# Interface substitutions in a minibinder against the ATP synthase epsilon chain

The starting design is a 92-residue minibinder of four helices, and the calculation cannot place it reliably on its target, the ATP synthase epsilon chain from Eubacteriales. Every structure and every judgment of binding here is computed, and none is measured.

Target sequence: MAELFTLRVVTPERVFCDEPVKMAELVTTEGQIGIYAGHVPTAAVVSPGILKIHWQDKVREASLMAGFIQILPETVTILAEAAEWPEEIKKQSSSAGGGYSR

Starting design: NKKEKLKEKYKKMIRAFYQFFFEMLKDIFDDDELEEAYAEFEEILDKKVDKLLNQGKLGERLSLSQAFRIFIEAIKENKSFKEKLKKSRKKQ

Computed backbone of the complex, before any changes:
């Protein structure tokens, strides 16, 4: 059974994620990092990129804009300008992005 | 004084992001470090909002995304905060 930590991703518009997860990967100004439970306390500046989230049974990717991350042993909090799931982007793209037909 | 009221309204919105950010940092930085960074943030925030209003770059409505962007820019310019991030990494 993998150790979990709470991943909380907050944007000005909403709480994007607030769930126990196994691992998270994201891009910081110092490079891409991976976070597991028990990580030493630290903070970093988030660069725009992909947030990859590993739950116990599934893995999903989200787009994540610039922000800050606080890493604690049992809780990781991201404050970001925006975060979106692929289906949210696809829905927006579909309504505007049926490009070859229009 | 309409301009002054609008300036304080925008600063209040942007300052709310710092309040949440401050709570995040309390487990990493001590009170003196946070107080110093906040004082510098307030100075930078005041100047950035004033400049943008004088240039006509802020409209009557400030979106949450615009407010967050200004907040991020103010934090990136904050020398006290950048120094404390370096110390945090070394404290590990």
């Amino acid at each position: 059974m993998a150790e979990l930590f709470t991943l909380r991703v907050v944007t000005p518009e909403r709480v994007f994620c607030d769930e126990p997860v196994k691992m998270a990967e994201l891009v910081t100004t110092e490079g891409q990092i991976g976070i597991y439970a028990g990580h030493v306390p630290t903070a970093a500046v988030v660069s725009p990129g992909i947030l990859k989230i590993h739950w116990q049974d599934k893995v999903r990717e989200a787009s994540l804009m610039a922000g800050f991350i606080q890493i604690l042993p049992e809780t990781v909090t991201i404050l970001a300008e925006a975060a979106e799931w692929p289906e949210e982007i696809k829905k927006q793209s579909s309504s505007a992005g049926g490009g070859y037909s229009r | 004084n309409k301009k002054e009221k609008l300036k304080e309204k925008y600063k209040k919105m942007i300052r709310a992001f710092y309040q949440f950010f401050f709570e995040m940092l309390k487990d990493i930085f001590d009170d003196d470090e946070l107080e110093e960074a906040y004082a510098e943030f307030e100075e930078i925030l005041d100047k950035k909002v004033d400049k943008l209003l004088n240039q006509g770059k802020l409209g009557e409505r400030l979106s949450l995304s615009q407010a967050f962007r200004i907040f991020i820019e103010a934090i990136k310019e904050n020398k006290s905060f950048k120094e404390k991030l370096k110390k945090s990494r070394k404290k590990q």

Each mutant is made from, and compared with, the best design so far, called the parent. All substitutions are in the binder.

## The faces of helices 1, 3 and 4

M24T+L64H+I72M+Q92F scores level with the starting design. It makes two hydrophobic positions in helices 1 and 3 more polar, exchanges a branched side chain for a flexible one and adds a ring at the C terminus. Neither design docks reliably, so no contacts can be compared.

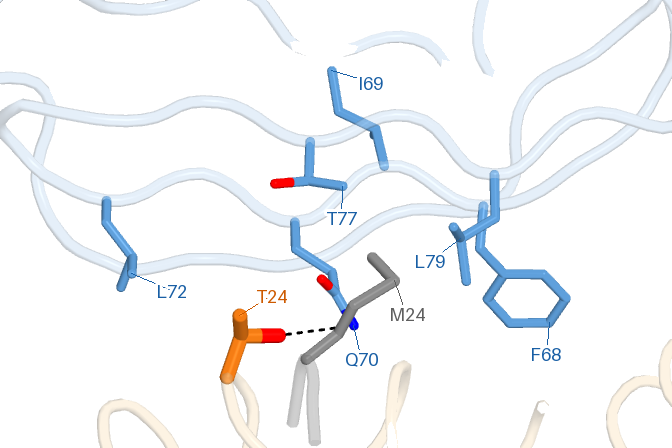
M24T near target Phe68, Gln70 and Thr77, with the old side chain gray, the new one orange and target residues blue. In every panel, a dashed line is a polar contact in that particular model; some don't hold up in repeat predictions, and the text doesn't count them.

F20I+K76M is neither favored nor disfavored by the calculation. Removing a ring from helix 1 and a charge from helix 3 leaves the binder's placement unresolved, and the parent stays.

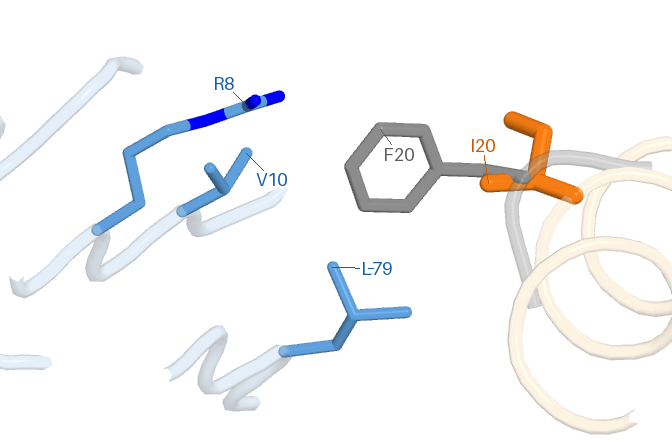
F20I beside target Arg8, Val10 and Leu79.

F20Q+L64F+I75M+R89H is predicted to bind worse and is set aside. It alters three helices, including an aromatic-to-polar change at binder position 20, but without a dependable complex no contact can explain the loss.

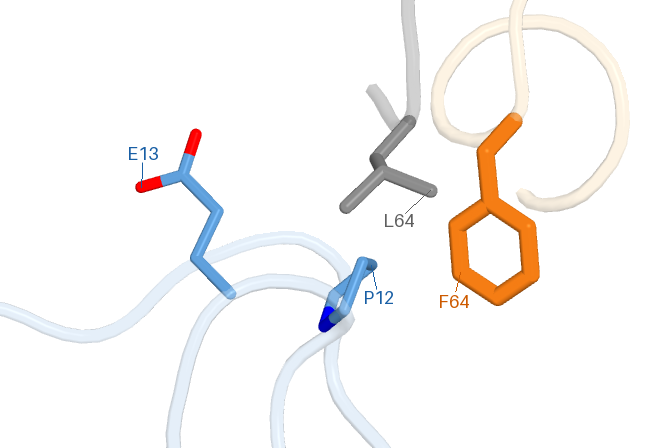
L64F with target Pro12 and Glu13.

With E23Q+R89L, predicted binding is essentially unchanged. Unlike its parent, this mutant can be placed: binder Leu89 lies against target Glu30, Thr42 and Ala44, while Gln23 has no lasting partner. The starting design remains the parent.

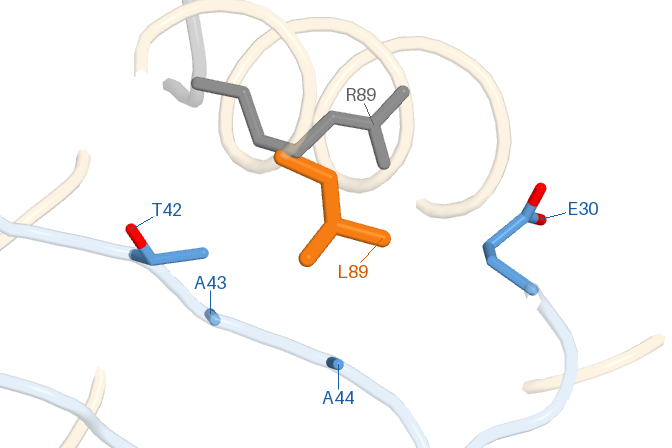
R89L near target Glu30, Thr42 and Ala44, with the old binder superposed on the new pose.

F21A+I72V also scores on a par with the parent and is not kept. Both substitutions shrink hydrophobic side chains, and the docking remains uncertain.

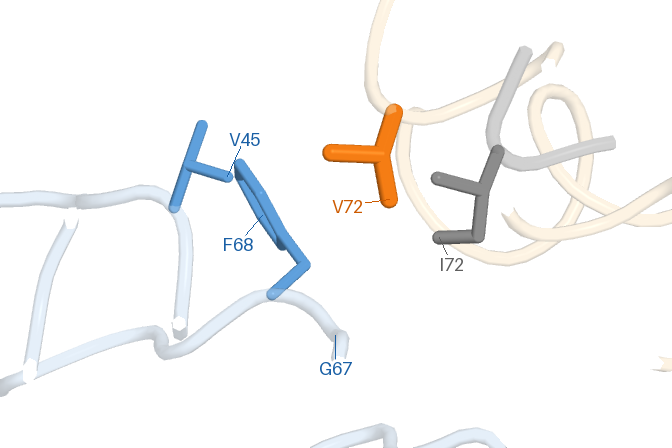
I72V near target Val45, Gly67 and Phe68.

S65R+S88I is favored by the calculation and becomes the parent. The binder now has a defined placement, in which Arg65 on helix 3 rests against target Glu81 and forms a salt bridge with it. Binder Ile88 only grazes target Pro41 and Thr42. Arginine offers reach and charge that serine lacks, making it the likelier contributor, although neither substitution is tested alone.

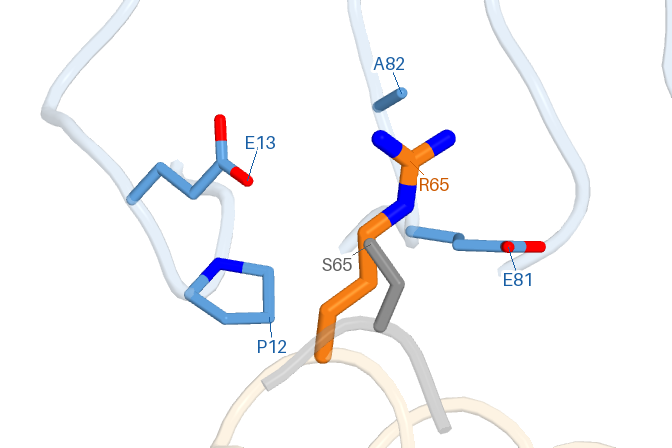
S65R with target Pro12, Glu13, Glu81 and Ala82.

## The target strands around Phe68, Gln70 and Glu81

M24K+I28T scores far below the parent and is discarded. In the parent, binder Met24 lies across target Gln70, Thr77 and Leu79, with a backbone hydrogen bond to Gln70, and Ile28 covers target Pro41, Thr42 and Ala43. The mutant no longer docks reliably, plausibly because charged and polar groups are costly to bury against this surface.

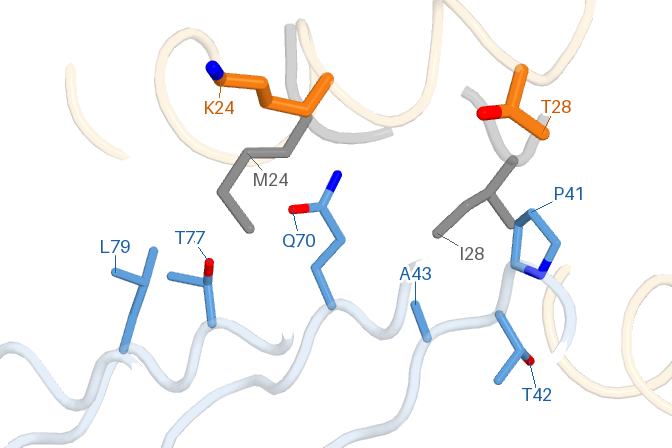
M24K+I28T superposed on the parent's pose, near target Pro41, Thr42, Gln70 and Leu79.

L64Q+Q92L makes no appreciable difference to predicted binding, and the parent stays. Binder Leu64 sits against target Pro12, which Gln64 merely brushes. At the terminus, Leu92 trades a hydrogen bond to the target Pro41 backbone for a glancing contact with Thr42. Neither original interaction appears essential.

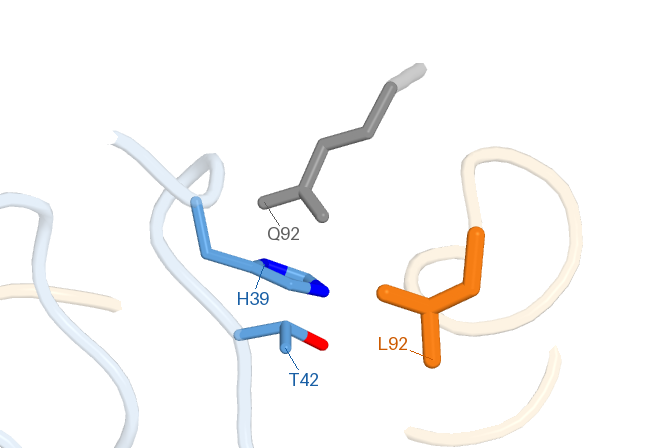
Q92L near target His39 and Thr42, with the old binder superposed on the new pose.

A16E+F21L+L53A+K76M is predicted to bind far better, and all four substitutions are carried forward. Binder Leu21 keeps the contact that phenylalanine made with target Phe68, and Met76 meets target Val45 as lysine did, but without bringing a charge to a hydrophobic side chain. Positions 16 and 53 have no persistent target contact before or after. Elsewhere, binder Phe20 gains target Val10, and Met24 leaves Leu79 while gaining target Phe68 and Ile69. Helix 1 may therefore be seated more snugly, though no single substitution can be credited.

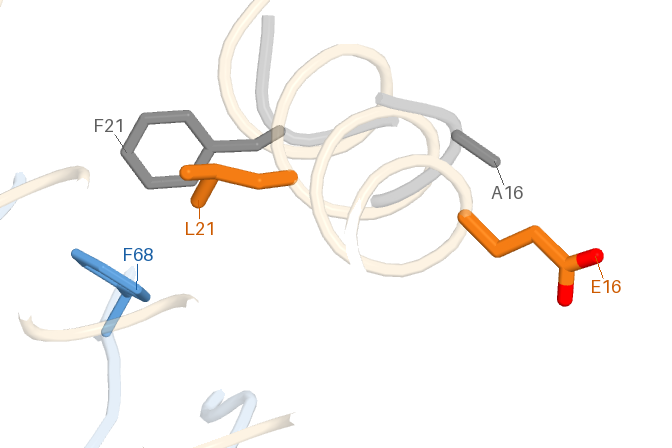
F21L+A16E, shown with target Phe68.

The calculation strongly disfavors R65K+R69K+F81W+I88V. In the parent, both arginines form salt bridges with target Glu81; Lys65 still touches it but loses the bridge, and Lys69 disengages. Binder Trp81 loses the contact that phenylalanine made with target Phe68, while Val88 keeps target Thr42 and adds Ala43. Since charge is conserved, the broad hydrogen-bonding group of arginine may be what matters, although the bulkier tryptophan could also contribute.

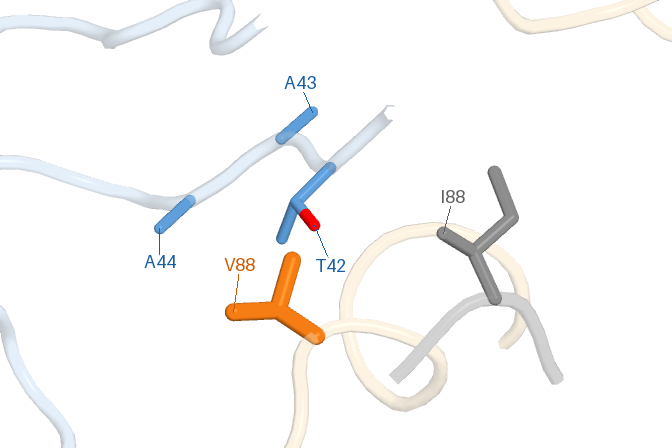
I88V near target Thr42, Ala43 and Ala44, with the old binder superposed on the new pose.

I28R+R65K likewise falls far below the parent in the calculation. Binder Ile28 had been nestled against target Thr42, Gln70 and Leu72, and Arg65 paired with Glu81, but the mutant has no reliable placement. A long, charged side chain probably fits poorly at position 28, an effect that cannot be separated from the loss of Arg65.

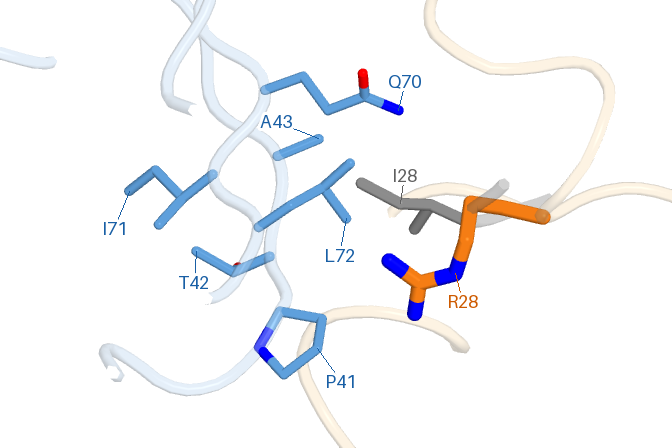
I28R among target Pro41, Thr42, Gln70 and Leu72.

D27P+I28L scores above the parent and replaces it. Binder Pro27 touches target Leu72 as aspartate did, now offering a nonpolar ring in place of a charge. Leu28 keeps target Thr42 and exchanges Gln70 and Leu72 for Pro41, while binder Leu25 picks up Gln70. The gain may reflect a closer hydrophobic fit from either substitution or both.

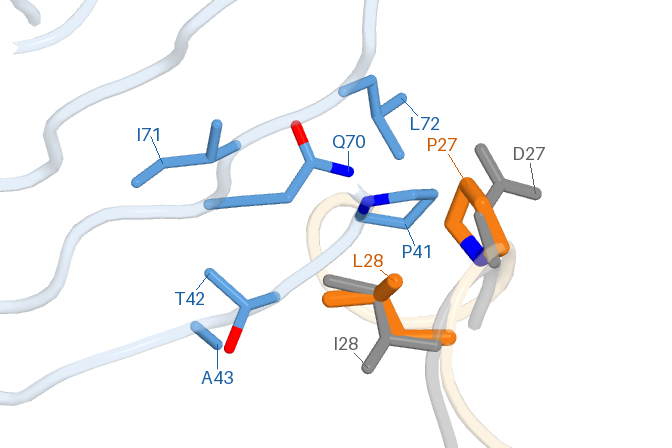
D27P+I28L beside target Pro41, Thr42, Gln70 and Leu72.

## The target loops at Glu30 and Ala66

Y18F+R89K is predicted to bind far worse and is not kept. Neither residue at binder position 18 steadily contacts the target, and Lys89 retains the salt bridge to target Glu30 while also lying against it. The losses appear along helix 1, where Phe20, Met24 and Leu25 release target Val10, Ile69 and Gln70, respectively. Removing the tyrosine hydroxyl might disturb that helix indirectly, but contacts at the substituted positions do not explain the result.

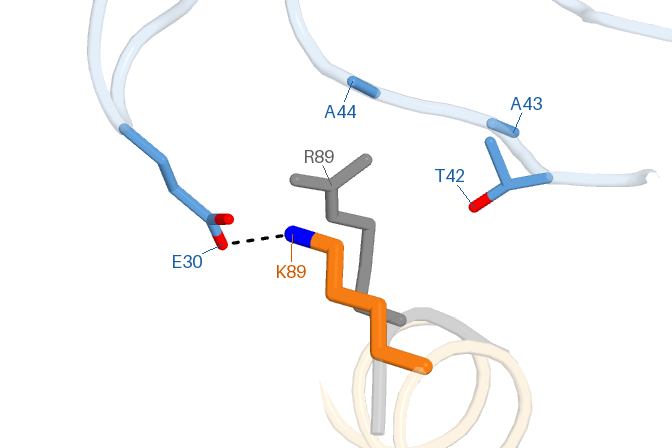
R89K with target Glu30, Thr42 and Ala44.

F68I+R69K is also heavily disfavored by the calculation. In the parent, binder Phe68 spans target Pro12, Leu79, Ala80 and Glu81, and Arg69 pairs with Glu81. The mutant cannot be placed with confidence. Isoleucine may cover too little of the surface the ring occupied, and lysine may again be a poor substitute for Arg69.

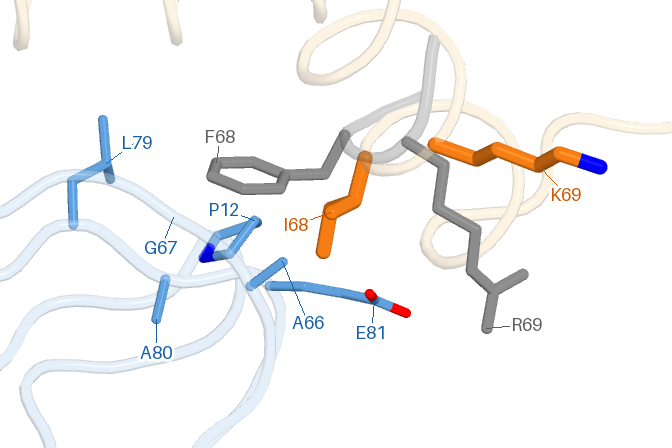
F68I+R69K superposed on the parent's pose, near target Pro12, Leu79, Ala80 and Glu81.

I72H+R89K is predicted to bind better and becomes the parent. Binder His72 keeps isoleucine's contacts with target Ala66 and Phe68 and adds Gly67, perhaps because a flat ring can lie close to the glycine backbone. Lys89 preserves the salt bridge to target Glu30, while binder Leu25 loses Gln70. Because R89K is compatible with a gain here, Y18F becomes the likelier cause of the loss in Y18F+R89K.

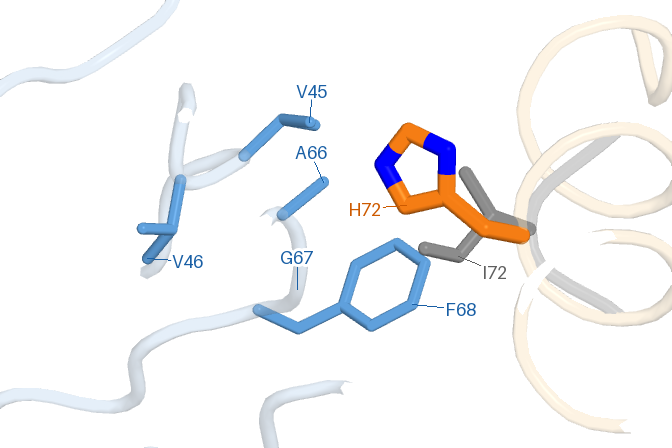
I72H beside target Ala66, Gly67 and Phe68.

## The target patch around Pro12 and the binder's periphery

F17Q+L64G scores far below the parent. Binder Phe17 and Leu64 both rest on target Pro12, whereas Gln17 only skims Pro12 and Leu79, and Gly64 hardly reaches Pro12. The proline thus loses much of its hydrophobic cover. The earlier tolerance of Gln64 points toward the loss of Phe17, although glycine could also destabilize helix 3.

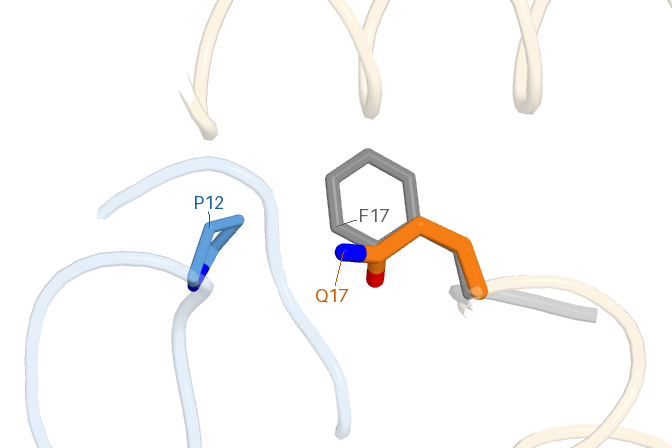
F17Q beside target Pro12.

For F20V+F68M+H72L+F81Y, the predicted loss of binding is large. In the parent, binder Phe20 covers target Val10 and Leu79, binder Phe68 reaches from target Pro12 to Gly67 and Glu81, and His72 lies along target residues 66 to 68. Binder Phe81 only brushes target Phe68. Reliable docking disappears, consistent with a need for broad rings at one or more of positions 20, 68 and 72, though the individual effects are unresolved.

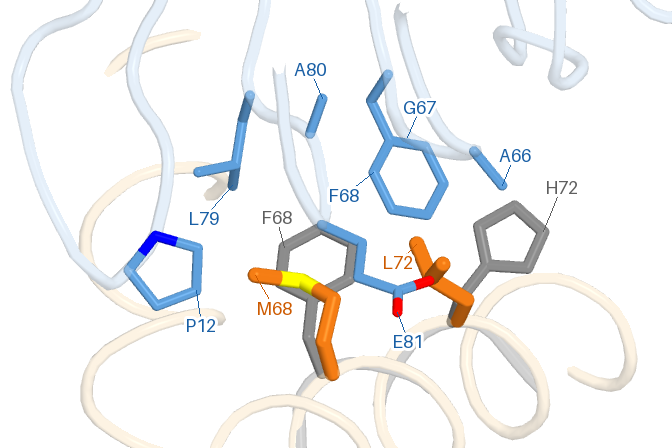
F68M+H72L superposed on the parent's pose, near target Pro12, Gly67, Phe68 and Leu79.

F20I+L64G is disfavored by the calculation, and the parent stays. Binder Ile20 holds target Leu79 but loses Val10, and Gly64 again gives up most of the contact with Pro12. Binder Met24 shifts from target Ile69 to Leu79, and Lys89 gains Ala44. The loss is smaller than for F17Q+L64G, which suggests that, alongside Gly64, isoleucine at position 20 costs less than glutamine at position 17.

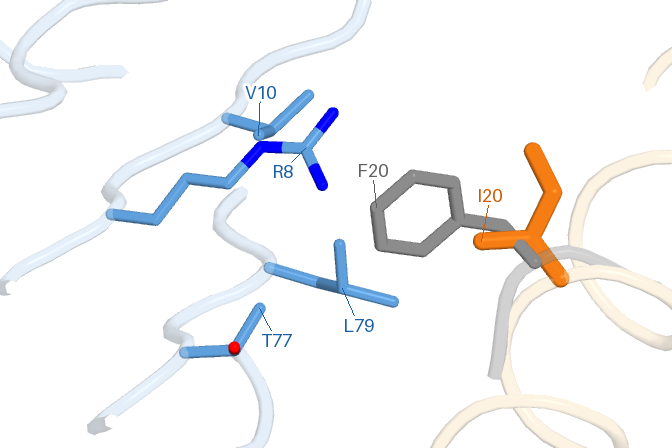
F20I with target Arg8, Val10, Thr77 and Leu79.

K2S+K82Q scores about the same as the parent and is not adopted. Neither binder position engages the target steadily before or after, which may be why removing their charges matters little. A new contact between binder Lys89 and target Ala44 brings no evident benefit.

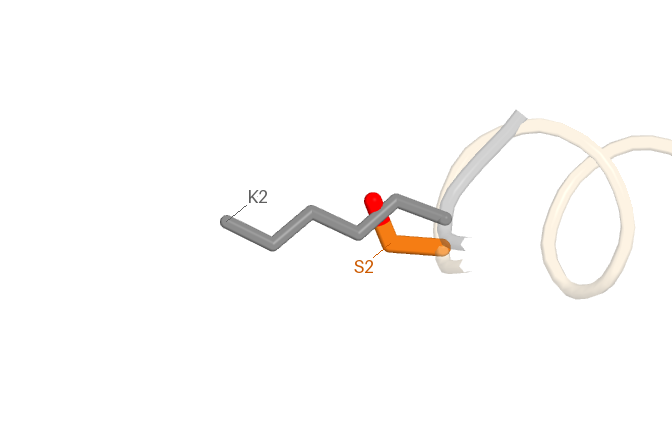
K2S, with no target residue near enough to be drawn.

## The assembled interface

The best design overall is the mutant produced by I72H+R89K. Relative to the start it carries A16E+F21L+D27P+I28L+L53A+S65R+I72H+K76M+S88I+R89K. It is predicted to bind far better than the starting design, through a confidently modelled interface.

Final design: NKKEKLKEKYKKMIREFYQFLFEMLKPLFDDDELEEAYAEFEEILDKKVDKLANQGKLGERLSLRQAFRIFHEAIMENKSFKEKLKKIKKKQ

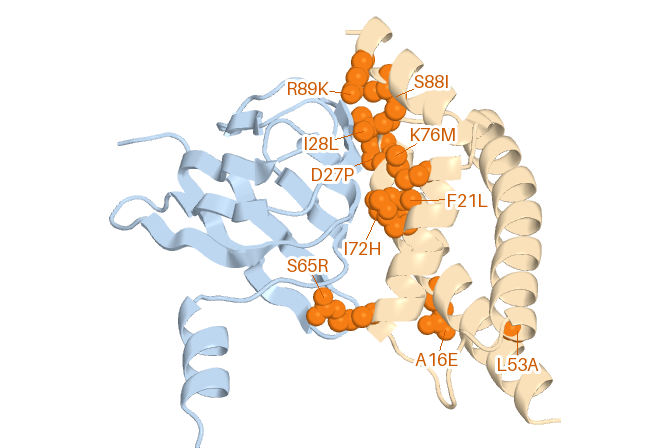
The final complex, with the target pale blue, the binder pale orange and side chains that differ from the start as orange spheres.

The predictions favor a broad hydrophobic face, built from helices 1 and 3, laid over the target's strands and adjoining loops. Aromatic rings suit binder positions 17, 20 and 68, which together cover target Val10, Pro12 and Leu79. Binder Leu21, Met24, Phe71, His72 and Ile75 surround target Phe68, and Met24 adds a backbone hydrogen bond to Gln70. Nonpolar side chains at binder positions 28, 76 and 85 extend the face over target Pro41 to Ala43 and Val45.

The favored charges are those that meet acidic partners: arginine at binder positions 65 and 69 for target Glu81, and lysine or arginine at position 89 for target Glu30. The calculation argues against charged or polar residues at positions 17, 24 and 28, smaller side chains at 20 and 68, lysine at 65 and 69, glycine at 64, and probably phenylalanine in place of Tyr18. Because every mutant combines substitutions, each of these preferences remains an inference.